The starting design is a 124-residue nanobody (VHH) that sits against a patch of helix and loop on a rhodanese-like domain-containing protein from Bacteroidota. Every structure and binding effect described here is computed rather than measured.

Target sequence: MIKTMLILLGVITTMYLGYLAYRFVNLDSALATKIAKGGIILDVRTVKEYNTGHIKGSINISMGTIRDRYIELDPEKTYITTCSHGLRSVKVQKILKELGFKHVYNGGAWVDLEKIVNQQDNSK

Starting nanobody: DVQLVESGGGLVQPGGSLRLSCAASGRPFSDYDAGWFRQAPGKEREFIGVINWDGSRTYYAVSEKGRFTISRDNSKNTLYLQMNSLRPEDTAVYYCAASVRRRYYDTETPERYWGQGTLVTVSS

A model of the two together, with the target as the first chain:
């Protein structure tokens, strides 16, 4: 009984650490610097998701519409993609790179990215 | 390379209407997604709207709700912008833009093509 519970806890902990490592490996580096240099935060969630809360100053083009709306974006600018969990943002990063955008970075989950943005703007 | 030339600009009274044209040459216009932008003096370039390669989908900037209509006629290699209920704040140079719908492997090919612009002045 106790040995079985400890083995299950160990498996769950290992799986959770693997999930965290996966998210970390796919997250682009130096996001604070890119934002400070004028990087534009592109929220690729649906309009409904964006309206429930988002990073101030971000723009919203959902993953489902990005192939139709990419002309809105300036290919010479830097974009940092973001979404709820960091998966759609990776897909949109790849789509924009295929469309000729050279400065597109994965910003991961928007709540995590917001912490980086707030630290830069924090004069408190 | 595609070459784009806007026409139809001029002086119009407030409340008036104007139709801009963008003639494409060099390559079939049906290879391109296309859109309209404008730039008022002292301001950054502003997105107006986009239409996909076959004309089946359009997206407009929120600020342009219901006043502007984008269309295209691929048999004439021409993009159109119908502007109604014009206001003095619509005074700007209007640009058409085109982007290759399918990416070429020539990294020296420009990703976005622009016309020279046509001036629209809205004044009594």
């Amino acid at each position: 009984m106790i040995k079985t519970m400890l083995i299950l806890l160990g498996v769950i902990t290992t799986m959770y650490l693997g999930y965290l490592a996966y998210r970390f490996v796919n997250l682009d580096s130096a996001l604070a610097t890119k934002i400070a240099k004028g990087g534009i935060i592109l929220d690729v969630r649906t309009v409904k998701e964006y309206n429930t809360g988002h990073i101030k100053g971000s723009i919203n083009i959902s993953m489902g519409t990005i192939r139709d709306r990419y002309i809105e974006l300036d290919p010479e600018k830097t974009y940092i993609t973001t979404c709820s969990h960091g998966l759609r943002s990776v897909k949109v990063q790849k789509i924009l790179k295929e469309l000729g955008f050279k400065h597109v970075y994965n910003g991961g989950a928007w709540v995590d990215l917001e912490k980086i943005v707030n630290q830069q703007d924090n004069s408190k | 390379d595609v070459q784009l030339v806007e026409s139809g600009g001029g002086l119009v009274q407030p409340g008036g209407s104007l139709r801009l044209s963008c003639a494409a040459s060099g390559r079939p216009f049906s290879d391109y997604d296309a859109g309209w932008f404008r730039q008022a003096p002292g301001k950054e370039r502003e997105f107006i709207g986009v239409i996909n390669w076959d004309g089946s989908r359009t997206y407009y900037a929120v600020s342009e709700k219901g006043r502007f209509t984008i269309s295209r006629d691929n048999s004439k290699n021409t993009l159109y912008l119908q502007m109604n209920s014009l206001r003095p704040e619509d005074t700007a140079v209007y640009y058409c833009a085109a982007s290759v719908r399918r990416r070429y492997y020539d990294t020296e090919t420009p990703e976005r093509y622009w016309g020279q612009g046509t001036l629209v002045t809205v004044s009594s």

Numbering runs sequentially along each chain, without an antibody scheme. The binder's D33 (CDR1) hydrogen-bonds to target Y70, while S99 (CDR3) lies against Y70 and I71. Framework residues F37 and F47 meet target I71 and E72, respectively. From CDR2, V50 touches I71, R57 forms a salt bridge with D68, and Y59 rests on D68 and R69. Two CDR3 arginines hydrogen-bond to the target backbone: R103 at E98, and R112 at I71 and L73.

Each variant is built on and compared with the best design so far, called the parent sequence.

## Variant 1: R103→K/R112→G

The pair R103→K/R112→G is predicted to underperform the parent sequence by a wide margin. The variant cannot be placed reliably, so its contacts are unknown. Lysine keeps the positive charge that lay near target E98, but glycine has no side chain to replace R112's hydrogen bonds or its packing on target I71 and P75. Either swap could contribute.

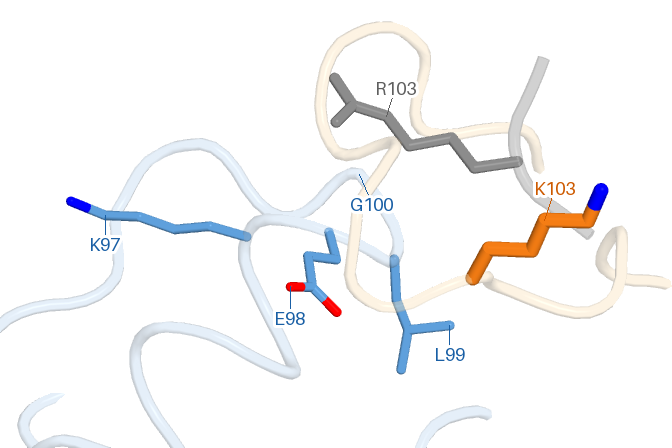
R103→K overlaid on the parent pose near target E98 and L99, with the old side chain gray, the new one orange and target residues blue. These views use one predicted model apiece and draw its polar contacts as dashes; some don't hold up in repeat predictions, and the text doesn't count them.

## Variant 2: Y59→T

With Y59→T, the modelled complex seems more loosely bound. Tyrosine rests on target D68 and R69, and no dependable pose emerges with threonine. Its short, branched side chain probably cannot cover the surface that the ring does.

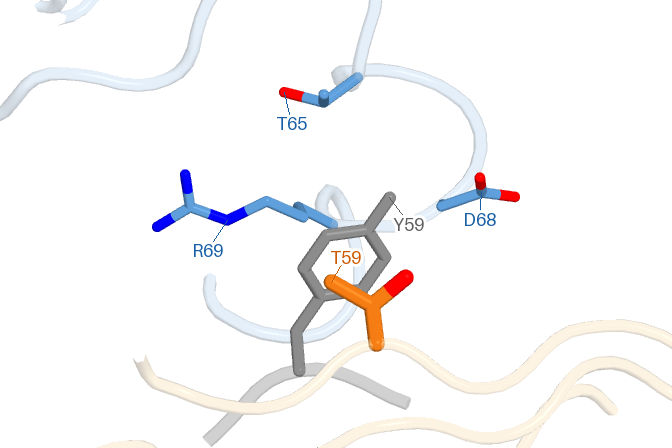
Y59→T beside target T65, D68 and R69.

## Variant 3: D33→L/R102→Y

Set against the parent sequence, D33→L/R102→Y is predicted to bind tighter. Leucine gives up the hydrogen bond to target Y70 but packs against both Y70 and D68. In CDR3, R102 has no lasting contact, whereas tyrosine leans on target R67, plausibly a better neighbour for a ring than for another positive charge. Binder Y59 also gains T65, while R103 loses its packing on E98 and R112 on P75. Neither swap can be credited alone, and both carry forward.

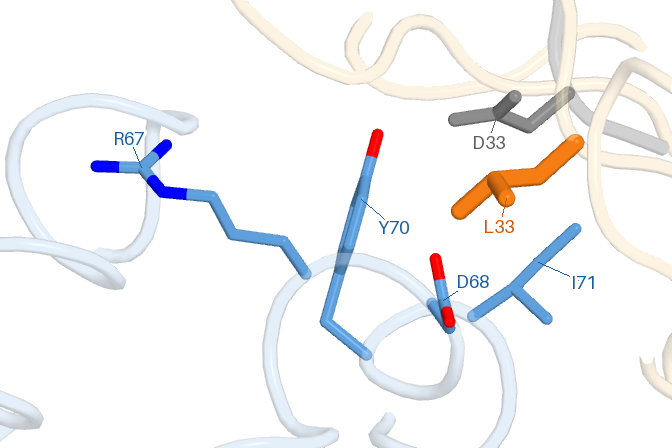
D33→L among target R67, D68, Y70 and I71.

## Variant 4: R103→Q

Prediction places R103→Q far below the parent sequence. The arginine now rests on target L99, and the glutamine variant has no reliable pose. This lone swap suggests that arginine's length or charge matters here, perhaps because the target's acidic E98 is close.

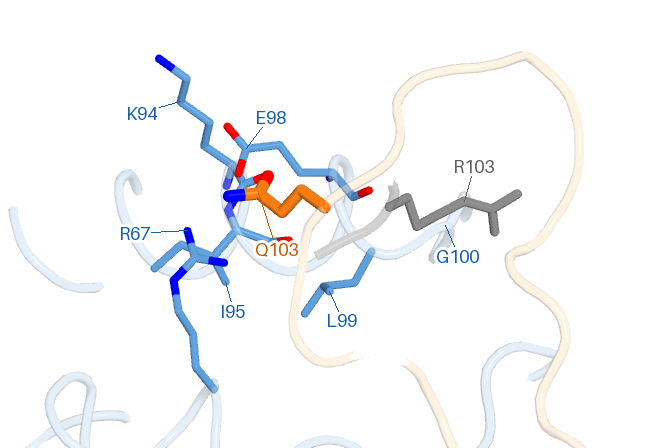
R103→Q overlaid on the parent pose near target I95, E98 and L99.

## Variant 5: Y59→R/S99→L

In predicted binding, Y59→R/S99→L falls far short of the parent sequence. In the parent, Y59 hydrogen-bonds to target D68 and S99 to Y70; the new contacts cannot be established. Leucine removes a hydroxyl and adds bulk beside Y70 and I71, while arginine may be repelled by target R69.

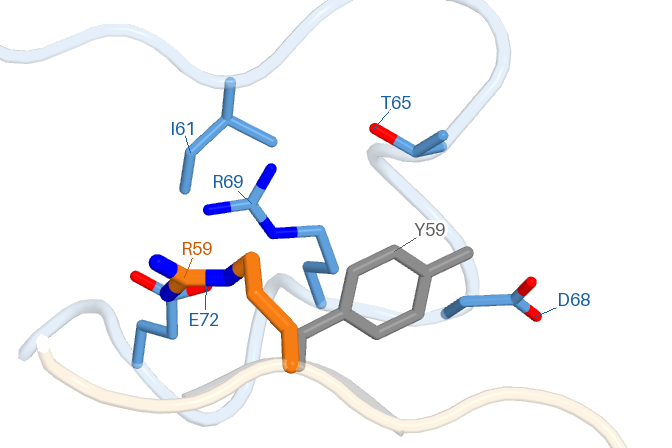
Y59→R overlaid on the parent pose near target D68, R69 and E72.

## Variant 6: V100→W/R103→Y

With V100→W/R103→Y, the computed complex appears less tightly bound. V100 hydrogen-bonds to target Y70 through its backbone, whereas tryptophan only grazes that residue. Y103 lies against target E98 and L99, but binder Y102 loses R67. Two added rings may disturb the way CDR3 sits.

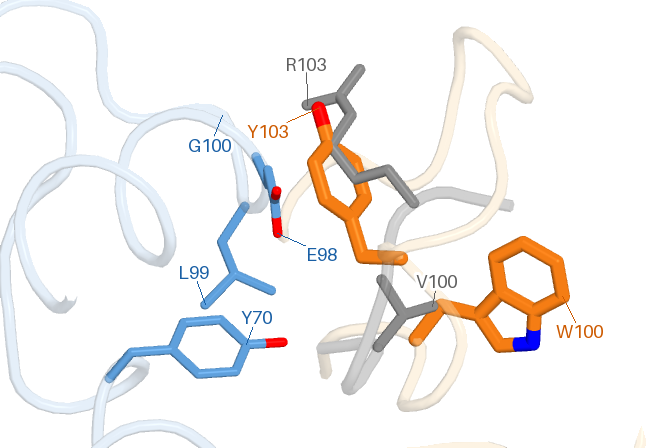
R103→Y and V100→W with target Y70, E98 and L99.

## Variant 7: V100→R

Between V100→R and the parent sequence, the variant is expected to bind tighter. The backbone hydrogen bond to target Y70 persists, and arginine adds no direct contact. Elsewhere, binder T109 reaches target G100 and R112 regains P75, so the benefit may come indirectly, through the shape of CDR3. The swap carries forward.

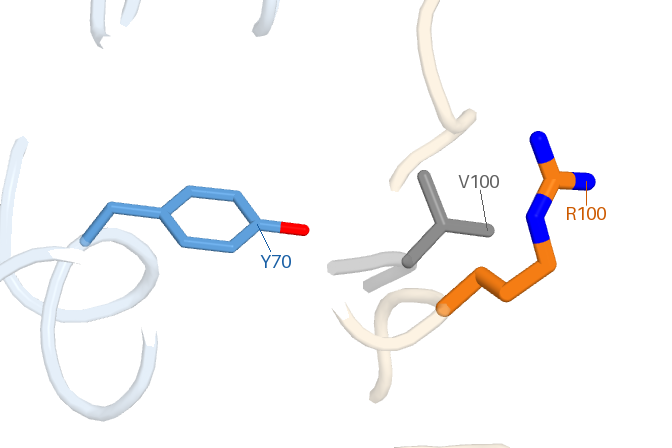
V100→R beside target Y70.

## Variant 8: Y102→E/P110→M

Modelling puts Y102→E/P110→M far below the parent sequence. By now Y102 packs against target R67, I95 and L99 and hydrogen-bonds to E98. Glutamate holds none of these, perhaps because it lacks the ring and shares E98's charge. Methionine trades proline's contact with L99 for Y70, P75 and F101, but the whole binder shifts, and its L33, S99 and T109 each lose an interaction.

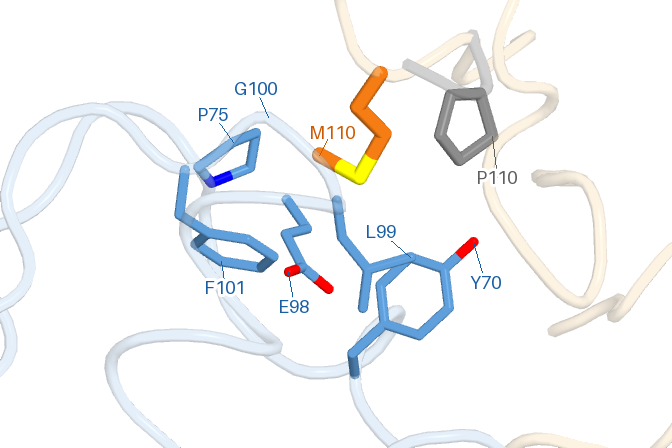
P110→M among target Y70, P75, L99 and F101.

## Variant 9: V50→I/S99→W

The combination V50→I/S99→W is predicted to trail the parent sequence badly. V50 fits against target R69 and I71, and S99 hydrogen-bonds to Y70. Both replacements are larger, so crowding is a reasonable inference, though there is no trustworthy pose to confirm it.

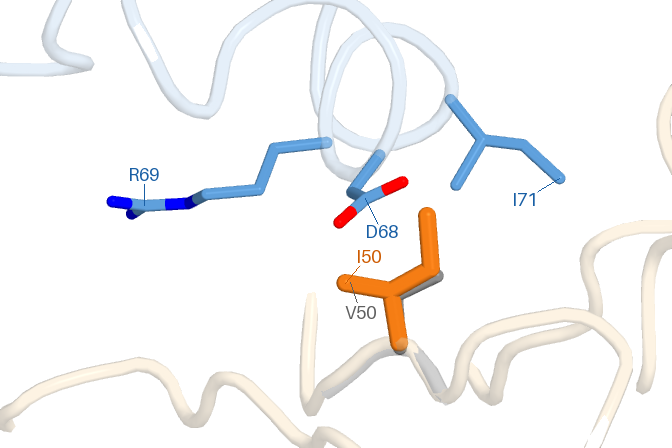
V50→I overlaid on the parent pose near target D68, R69 and I71.

## Variant 10: Y59→R/T109→V

With Y59→R/T109→V, the modelled complex seems much more loosely bound. Arginine forms a salt bridge with target E72, but gives up tyrosine's hydrogen bond to D68 and sits near the like charge of R69. Valine touches L99 in place of G100. Binder R45 gains bonds to target D74 and K77, while the binder's L33 loses Y70, E44 loses its salt bridge to K77, and V50 loses R69. The new charge pairs apparently do not repay these costs.

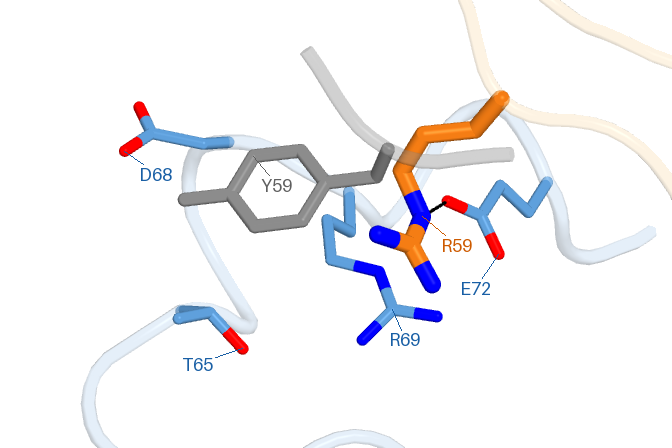
Y59→R with target T65, D68, R69 and E72.

## Variant 11: L33→N/R112→Q

Compared with the parent sequence, L33→N/R112→Q is predicted to bind far more weakly. R112 hydrogen-bonds to the target backbone at Y70, I71 and L73, and the shorter glutamine keeps only the L73 bond. Asparagine exchanges leucine's packing on Y70 and I71 for contact with D68 and a bond to the R67 backbone. Together they seem to loosen the hold on the middle of the site.

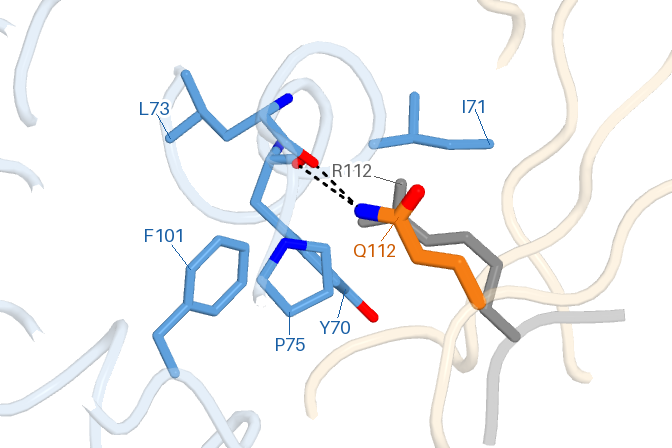
R112→Q beside target Y70, I71, L73 and P75.

## Variant 12: Y59→R/R112→D

Computation ranks Y59→R/R112→D far beneath the parent sequence. No credible pose is found. Aspartate cannot donate the hydrogen bonds that R112 offers the target backbone, and replacing Y59 again risks putting a positive charge beside target R69.

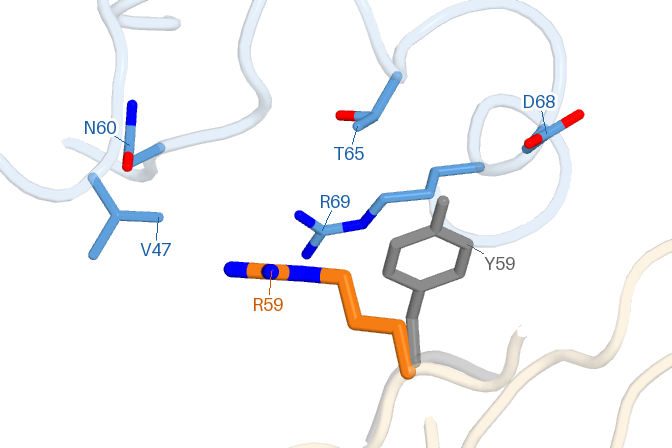
Y59→R overlaid on the parent pose near target T65, D68 and R69.

## Variant 13: Y59→F/P110→H

In predicted binding, Y59→F/P110→H roughly matches the parent sequence, which is retained. Phenylalanine keeps target T65 and R69 but loses D68, including the hydrogen bond. Histidine rests on L99 as proline does, and binder T109 loses G100. The ring at 59 seems to matter more than its hydroxyl, unless the two swaps offset each other.

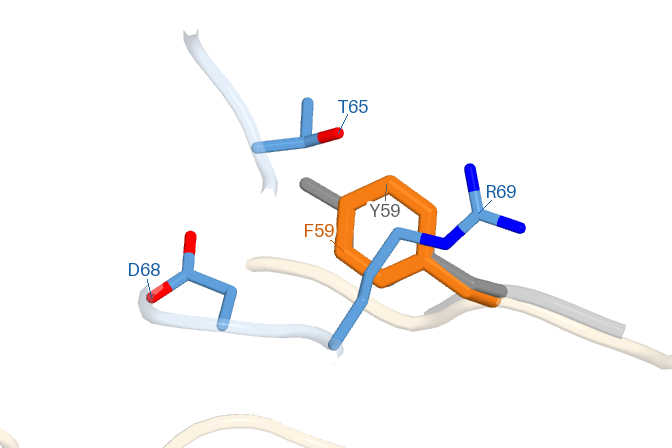
Y59→F beside target T65, D68 and R69.

## Variant 14: L33→D/R112→G

With L33→D/R112→G, the computed complex looks far less tightly bound. Aspartate replaces leucine against target Y70 and I71, and glycine removes the side chain that bonds to the backbone there. The new geometry is uncertain. Since the starting design accommodates D33, the loss of R112 is the likelier cause.

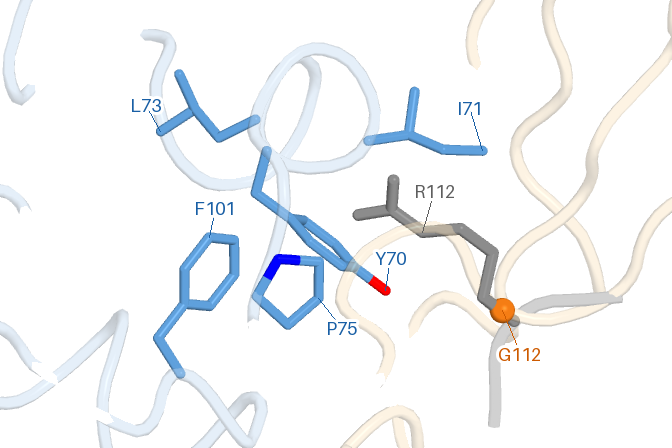
R112→G overlaid on the parent pose near target I71, L73 and P75.

## Variant 15: L33→D/T109→L

Against the parent sequence, L33→D/T109→L is expected to bind tighter. Aspartate restores the hydrogen bond to target Y70 while still packing on Y70 and I71. L109 lies against E98, where threonine touched G100. Binder F37 gains I71, R45 pairs with D74, and Y59 hydrogen-bonds to R69, although E44, V50 and Y59 lose target K77, R69 and T65, respectively. The gain may reflect this wider adjustment as much as either swap. Both carry forward.

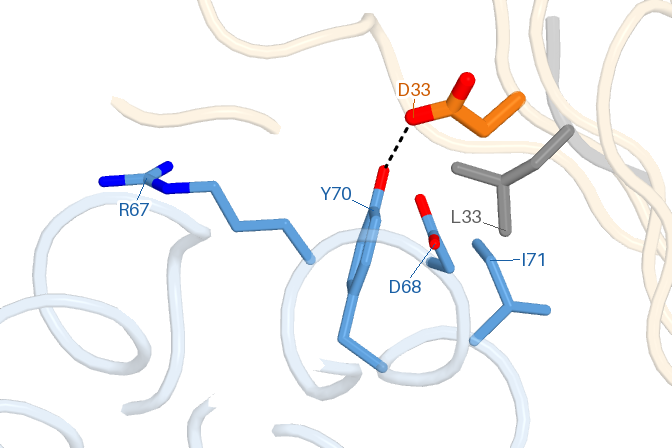
L33→D among target R67, D68, Y70 and I71.

## Variant 16: D33→P/Y59→R

Prediction sets D33→P/Y59→R far below the parent sequence. D33 and Y59 hydrogen-bond to target Y70 and R69, respectively, and the variant finds no convincing placement. Proline has no polar side chain and may distort CDR1, while arginine may again be repelled by R69.

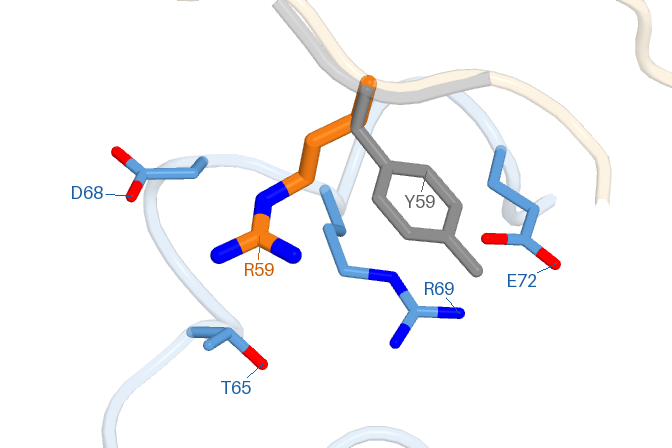
Y59→R overlaid on the parent pose near target D68, R69 and E72.

## Variant 17: L109→I/R112→Y

The pair L109→I/R112→Y is predicted to underperform the parent sequence severely. Its contacts remain unresolved. Isoleucine is a modest change beside target E98, whereas tyrosine's single hydroxyl is unlikely to reproduce arginine's bonds to both I71 and L73.

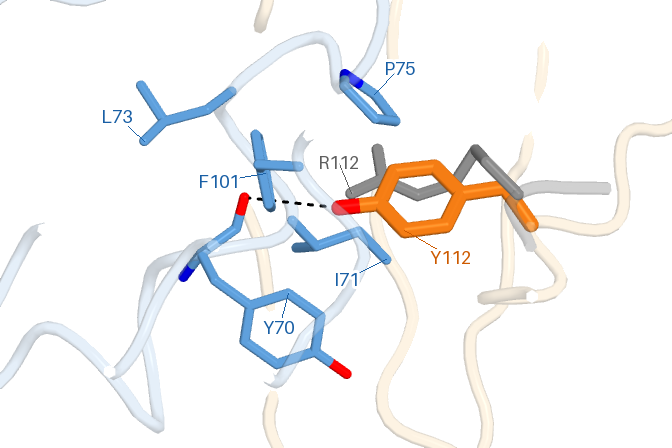
R112→Y overlaid on the parent pose near target I71, L73 and P75.

## The overall best design

Variant 15 is the best design, with predicted binding far better than the start. Its net swaps are V100→R/R102→Y/T109→L, all in CDR3, since position 33 returns to aspartate.

Final nanobody: DVQLVESGGGLVQPGGSLRLSCAASGRPFSDYDAGWFRQAPGKEREFIGVINWDGSRTYYAVSEKGRFTISRDNSKNTLYLQMNSLRPEDTAVYYCAASRRYRYYDTELPERYWGQGTLVTVSS

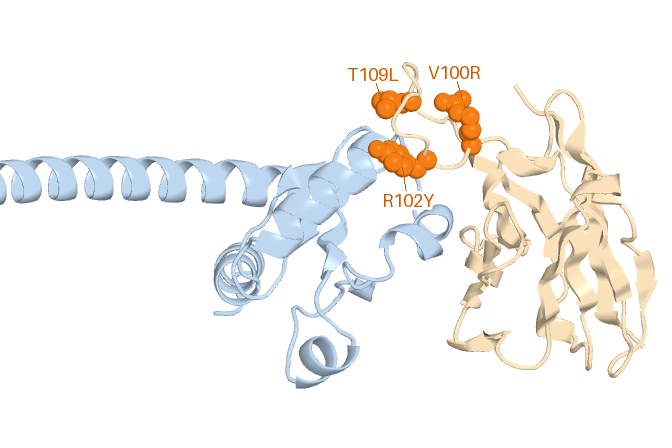
The whole final complex, with the target pale blue, the binder pale orange and the side chains that differ from the start as orange spheres.

## What this target wants

The final interface is modelled with confidence and centres on target Y70 and I71. The predictions favor arginine at binder position 112, where it can donate hydrogen bonds to the backbone of I71 and L73 and lie against P75. Every variant replacing it fares far worse, though each includes a second swap. Around it, binder F37, F47 and V50 supply hydrophobic packing on I71 and E72, while R45 and R57 pair with D74 and D68. Position 33 accommodates aspartate or leucine against Y70.

The predictions also favor an aromatic ring at 59 against target R69, and Y102, L109 and P110 along target E98 and L99, with histidine apparently tolerated at 110. Single swaps support arginine at both 100 and 103, although the final contacts do not explain why.

They argue against threonine or arginine at 59, glutamine at 103, and any of the tested replacements for R112. Bulky residues at 99, glutamate at 102 and proline at 33 also look best avoided, though that evidence comes only from paired swaps.